Mutations in a nanobody against a Nevskia PIN-family toxin

The site on this target, a putative PIN-family toxin component of a Nevskia toxin-antitoxin system, posed a mixed chemical problem: a binder had to accommodate nonpolar side chains, charged groups and polar backbone across both helices and loops. All structures and binding outcomes described here were computed rather than measured.

Target sequence: MSALYVIDTNVVVSALLTANPDSPPVVILQRMLGGELRYLLSTDLLAEYRSVLLRPRLMRKHGLDETELDELLTEIAANGTHREPQSSPPSPDPNDAHLLALLDCEPRAVLVSGDELTLYAVTPRSRSMTPRELVEHLGANG

Starting nanobody sequence: QVQLQESGGGLVQPGGSLRLSCAASGTTSRLLWLGWYRQAPGKERELVASILLSGNPYYAESVEGRFTISRDNVKNTLYLQMNSLKPEDTAMYYCRDFTTNSWGQGTQVTVSS

Computed backbone of the complex, before any changes:
């Protein structure tokens, strides 16, 4: 079975702020938009992508307006595997509860995050990786 | 399917300038990341410059300060202004849409005295 990923919001944000096409977040988002990556979504995770990317500071940096952003998110949603967890395991940080819920409902899923604190707070390293680690895996499995 | 067509290449003397254009068509999707690559004979294709939909650019070290990437989102066109051209800039120049991993057919730039 090929791996199934949960892409943390910070990866999507980093990709939209980085023009270098070899940057791991850019490679990952390109794979998501191209349908070349298996990733999980929930309503809560997609709503978080939208909420964060609509923050005024970030809108000034990425340059997408709300319509353009919603078109991007529609494409992300179209290429993802959707799950709606019925319950969430306890979380030390309520802002991470939706990530834990996704990981709990799909035991083979692996969290991908550029934030070391999120990686350690949400799941053990056997179920998480950095964006660079994911890109290395994609190159090997090609 | 995105279709990309480059133009503006040619023969120019060292120190000269050229402006490359890349017209994009065949898509209703946003072109989030666009870029120019080049390939000299016997070498690997290399990034020259890229630009986000926002206009935020990225340049290879070898061209920074001499080349300017820009885009016109109304015309759906990517540009590369190349100033202070050197013989080592001689290459086939390709336009790329990173979102769909689509490439143009290339335009030749030759810098020779």
């Amino acid at each position: 079975m090929s791996a199934l990923y949960v892409i943390d919001t910070n990866v999507v944000v980093s990709a939209l702020l980085t023009a270098n096409p070899d940057s791991p977040p850019v490679v990952i988002l390109q794979r998501m938009l191209g349908g070349e990556l298996r990733y999980l979504l929930s309503t809560d995770l997609l709503a978080e992508y939208r909420s964060v990317l609509l923050r005024p500071r970030l809108m000034r940096k990425h340059g997408l307006d709300e319509t353009e952003l919603d078109e991007l998110l529609t494409e992300i949603a179209a290429n993802g595997t959707h799950r709606e967890p019925q319950s969430s395991p306890p979380s030390p940080d309520p802002n991470d509860a939706h990530l834990l819920a996704l990981l709990d409902c799909e035991p083979r899923a692996v969290l991908v995050s550029g934030d070391e604190l999120t990686l350690y707070a949400v799941t053990p390293r056997s179920r998480s990786m950095t964006p660079r680690e994911l890109v290395e895996h994609l190159g090997a499995n090609g | 399917q995105v279709q990309l067509q480059e133009s503006g290449g040619g023969l120019v003397q060292p120190g000269g300038s050229l402006r490359l254009s890349c017209a994009a068509s065949g898509t209703t999707s946003r072109l989030l990341w666009l870029g120019w690559y080049r390939q000299a004979p016997g070498k690997e294709r290399e990034l020259v410059a890229s630009i986000l939909l926002s206009g935020n650019p990225y340049y290879a070290e070898s061209v920074e300060g001499r080349f300017t990437i820009s885009r016109d989102n109304v015309k759906n066109t990517l540009y590369l202004q190349m100033n202070s051209l050197k013989p080592e800039d001689t290459a086939m120049y390709y336009c790329r849409d990173f979102t769909t991993n689509s490439w143009g057919q290339g335009t030749q730039v030759t810098v020779s005295s």

Residues were numbered sequentially along each chain, not by an antibody scheme. Each design mutated the running best, initially the starting nanobody, and only predicted improvements were carried forward.

With serine 54 to glutamate and tyrosine 58 to arginine, both in CDR2, the complex was predicted to be looser than with the running best. Ser54 had grazed target Lys61, His62 and Gly63, while Tyr58 had rested against target Ala19 and Asn20. The mutant could not be placed reliably, and the effects of the two new charges could not be separated.

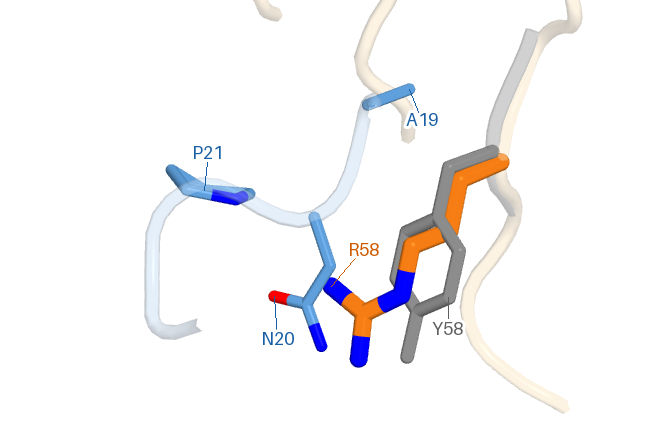
Tyrosine 58 to arginine, overlaid on the earlier pose near target Ala19, Asn20 and Pro21, with the old side chain gray, the new one orange and target residues blue. Throughout, dashed lines are the polar contacts of just the one model drawn; the text counts only contacts that most of the models share.

For arginine 30 to serine in CDR1, predicted binding deteriorated sharply. Arg30 had lain against target Glu68 and formed a salt bridge with it. No dependable pose emerged, but serine lacked both the charge and the reach for that pairing, which probably explained the loss.

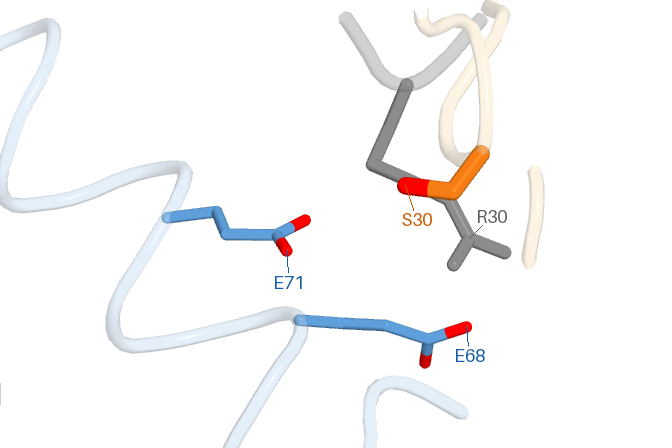
Arginine 30 to serine, overlaid on the earlier pose near target Glu68 and Glu71.

The design carrying tyrosine 58 to glycine was expected to associate far less readily than the running best. Its placement was uncertain. Glycine removed the ring that had covered target Ala19 and Asn20, and may also have made the binder's backbone more flexible.

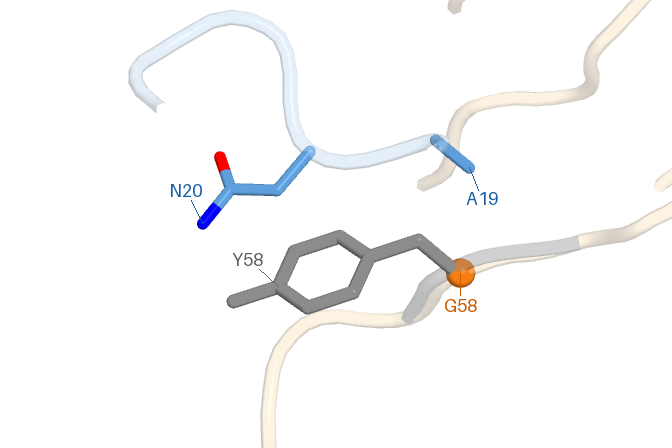
Tyrosine 58 to glycine, overlaid on the earlier pose near target Ala19 and Asn20.

Mutating serine 50 to leucine and asparagine 56 to phenylalanine in CDR2 greatly diminished modelled binding. Ser50 had hydrogen-bonded to the backbone of target Ala19, and Asn56 had lightly touched target Leu17 and Ala19. Leucine could not supply that bond, although without a reliable structure either larger side chain might have been responsible.

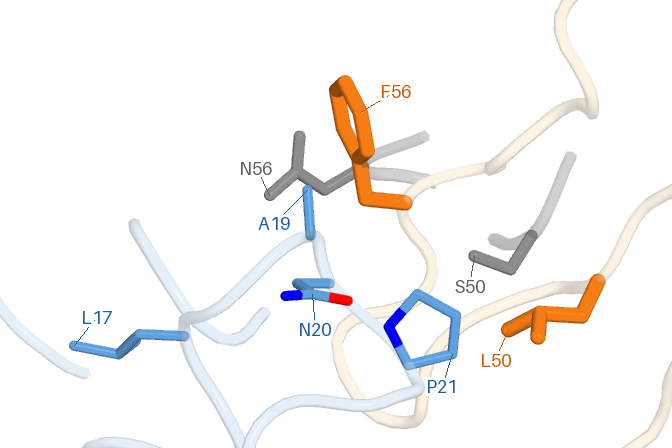
Serine 50 to leucine and asparagine 56 to phenylalanine, with target Leu17, Ala19, Asn20 and Pro21.

The complex bearing serine 50 to asparagine and threonine 99 to glutamate was predicted to be much looser. Its geometry remained unresolved. Asparagine may have been too long to reproduce the serine's bond to target Ala19, while glutamate added a charge in CDR3 where Thr99 had skimmed target Gln30 and Leu33.

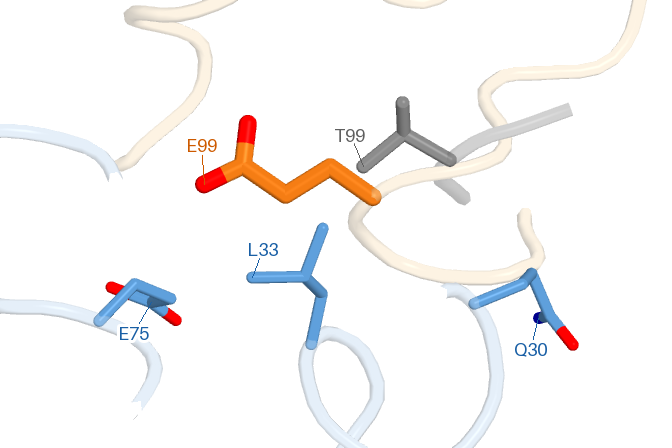
Threonine 99 to glutamate, with target Gln30, Leu33 and Glu75.

For leucine 52 to phenylalanine in CDR2, computed binding deteriorated markedly. Leu52 had fitted against target Leu17, Thr18 and Ala19. The mutant had no trustworthy pose, possibly because this stretch left too little room for a rigid aromatic ring.

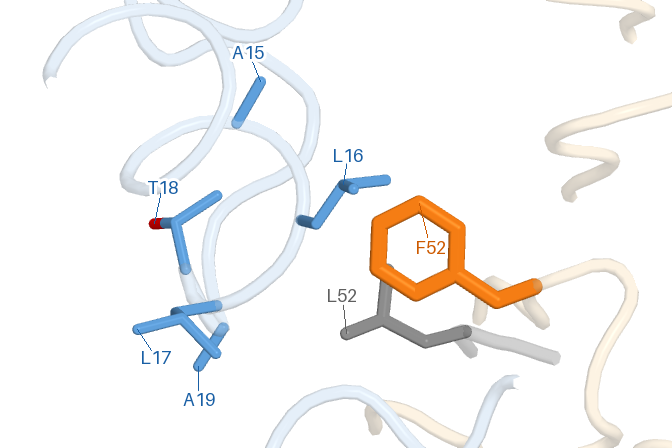
Leucine 52 to phenylalanine, with target Ala15 through Ala19.

The serine 54 to isoleucine design was expected to associate much less readily. It could not be positioned with confidence. Since Ser54 had made only glancing contact with target Lys61 through Gly63, the added branched, nonpolar bulk was a plausible cause.

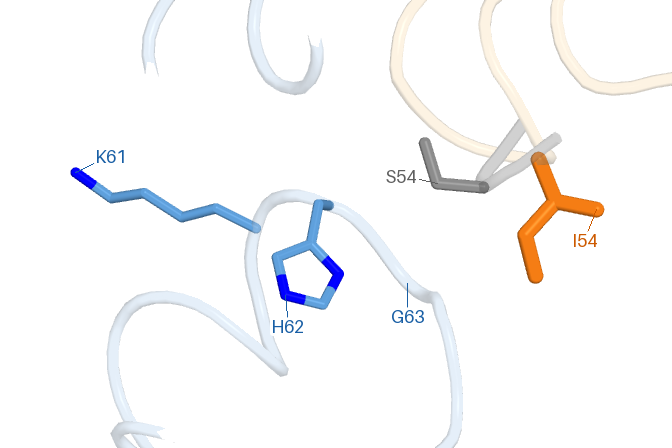
Serine 54 to isoleucine, overlaid on the earlier pose near target Lys61, His62 and Gly63.

Mutating leucine 53 to threonine in CDR2 and phenylalanine 98 to leucine in CDR3 enhanced predicted binding. Thr53 retained the contact with target Leu64, while Leu98 kept the contact with target Pro21 and also reached target Gln30. The more flexible leucine may have fitted that surface better than a ring, but neither mutation was tested alone. Both entered the running best.

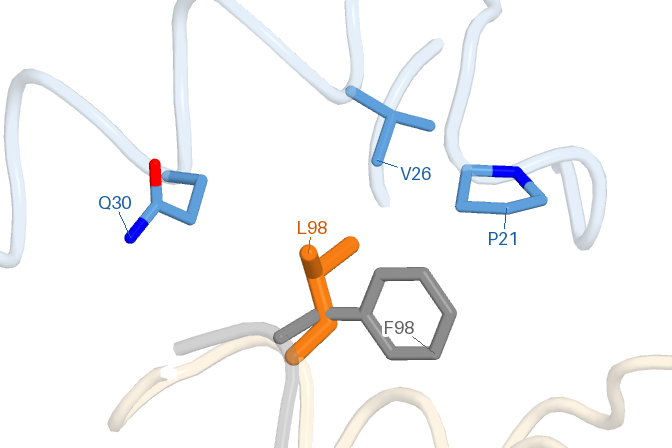
Phenylalanine 98 to leucine, with target Pro21, Val26 and Gln30.

With isoleucine 51 to tyrosine and tyrosine 58 to glutamine, the modelled complex was far looser than with the running best. Ile51, in CDR2, had made no consistent target contact, so tyrosine there may have disturbed the nanobody itself. Losing the ring over target Ala19 and Asn20 could also have sufficed, and no reliable pose distinguished these explanations.

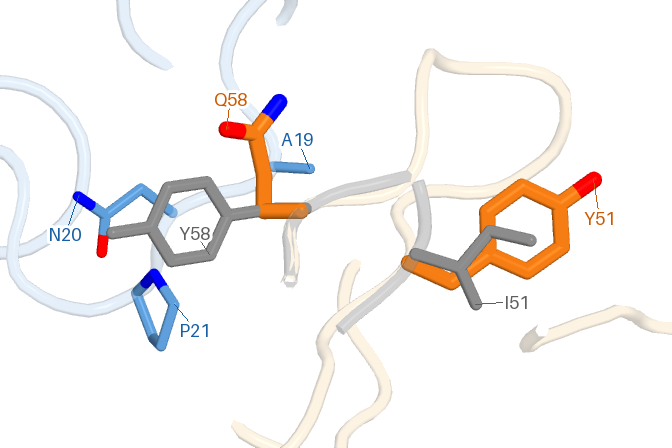
Isoleucine 51 to tyrosine and tyrosine 58 to glutamine, overlaid on the earlier pose near target Ala19, Asn20 and Pro21.

For leucine 52 to asparagine, predicted binding improved. Where leucine had leaned on target Leu17 through Ala19, asparagine kept the Ala19 contact and hydrogen-bonded to the backbone of target Leu16. Together with the phenylalanine result, this suggested that a compact polar group suited the exposed backbone better than nonpolar bulk. Asn52 was carried forward.

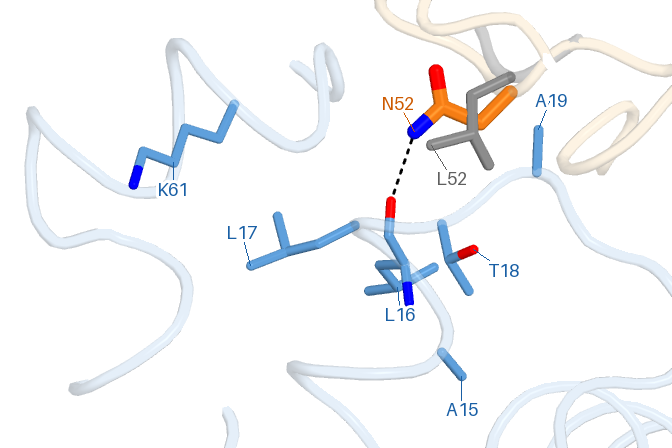
Leucine 52 to asparagine, with target Ala15 through Ala19 and Lys61.

The design combining serine 54 to glycine and proline 57 to phenylalanine was expected to associate about as readily as the running best, and was not retained. Ser54 had by then contacted target His62 and bonded to the backbone of target Lys61; glycine instead made a backbone-to-backbone hydrogen bond with His62. Binder position 57, also in CDR2, only brushed target Ala19 with either residue. New hydrogen bonds from binder Asn52 to target Thr18 and binder Thr99 to target Gln30 brought no net predicted gain.

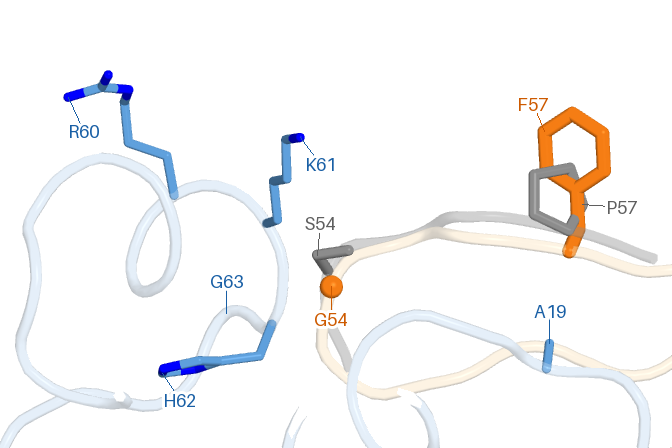
Serine 54 to glycine and proline 57 to phenylalanine, with target Ala19 and Arg60 through Gly63.

Mutating tyrosine 58 to asparagine greatly diminished computed binding. Tyrosine had spanned target Ala19, Asn20 and Pro21, whereas asparagine reached only Ala19. Binder Ser50 gained contact with Pro21, but binder Asn52 lost its bond to target Leu16, and binder Thr99 its contact with target Leu33. The ring therefore seemed to help seat the wider interface.

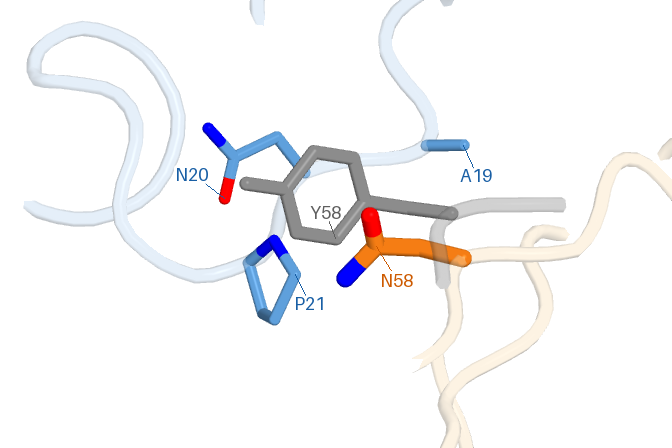
Tyrosine 58 to asparagine, with target Ala19, Asn20 and Pro21.

The complex bearing asparagine 56 to glutamine and tyrosine 58 to threonine was predicted to be much looser. Gln56 gave up a hydrogen bond to the backbone of target Leu17 and merely grazed target Ala19, while Thr58 replaced broad ring contact with a bond to the Ala19 backbone. Elsewhere in the binder, Trp33 lost its bond to target Thr18, Asn52 switched from target Leu16 to Thr18, and Ser50 met target Pro21. The new contacts apparently did not repay the losses.

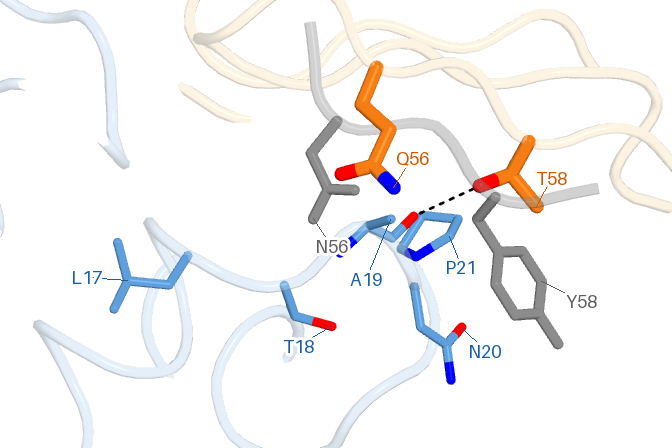
Asparagine 56 to glutamine and tyrosine 58 to threonine, with target Leu17 through Pro21.

For serine 29 to valine in CDR1, modelled binding deteriorated sharply. Both residues scarcely reached target Glu71, so local contacts did not explain the result. Binder Asn52 lost its bond to target Leu16, binder Ser54 lost contact with target His62, and binder Ser50 gained contact with target Pro21, suggesting a shift in how the nanobody sat.

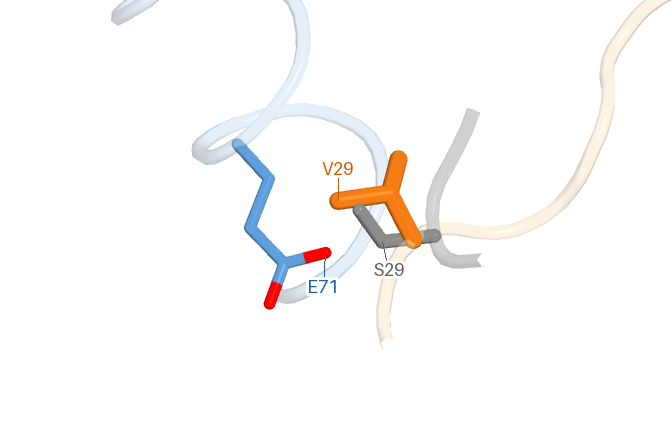
Serine 29 to valine, with target Glu71.

The design carrying threonine 53 to asparagine and asparagine 56 to leucine was expected to associate more readily, and became the running best. Asn53 exchanged contact with target Leu64 for hydrogen bonds to the backbone of target His62 and Gly63. Leu56 surrendered the bond to target Leu17 and only skimmed Leu17 through Ala19. Binder Arg30 and Ser50 gained contacts with target Leu64 and Pro21, respectively, and the backbone of binder Thr99 bonded to target Gln30. The Asn53 bonds offered a plausible explanation, but the mutations were not separated.

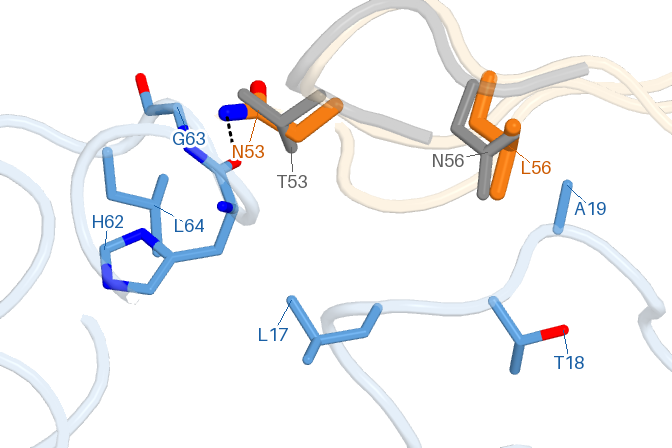
Threonine 53 to asparagine and asparagine 56 to leucine, with target Leu17 through Ala19 and His62 through Leu64.

This last design was the best overall, with a confidently modelled interface and far better predicted binding than the start. It differed from the starting nanobody in carrying Asn52, Asn53, Leu56 and Leu98.

Final nanobody sequence: QVQLQESGGGLVQPGGSLRLSCAASGTTSRLLWLGWYRQAPGKERELVASINNSGLPYYAESVEGRFTISRDNVKNTLYLQMNSLKPEDTAMYYCRDLTTNSWGQGTQVTVSS

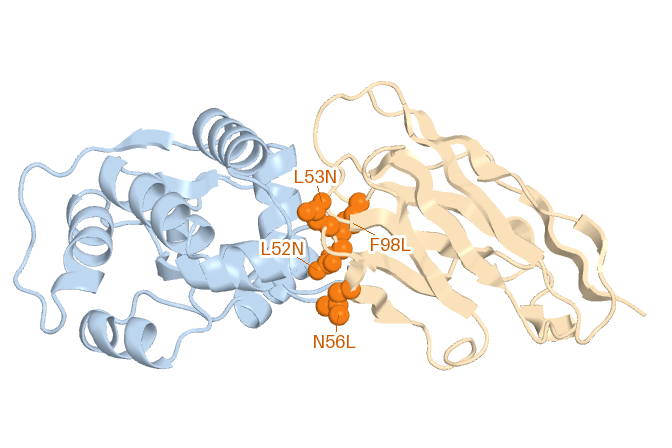
The whole final complex, with the target pale blue, the binder pale orange and side chains that differ from the start as orange spheres.

Overall, the predictions favored compact polar CDR2 side chains that bonded to the target's backbone: Ser50 to target Ala19, Asn52 to target Leu16, Asn53 to target His62 and Gly63, and Ser54 to target Lys61. They also favored a long, positive side chain at binder position 30, facing target Glu68, and the broad ring of binder Tyr58 over target Ala19 and Asn20. Binder Leu98 and Thr99 extended the interface across target Pro21, Gln30 and Leu33. Binder Leu32, Trp33 and Leu47 supplied nonpolar contact, with Trp33 also bonding to target backbone, but these were never varied.

The predictions argued against stripping the binder of Arg30 or Tyr58, and against phenylalanine at 52, isoleucine at 54 or valine at 29. Larger residues at 50 were disfavored only in paired mutations, and the support for Asn53, Leu56 and Leu98 likewise came from pairs.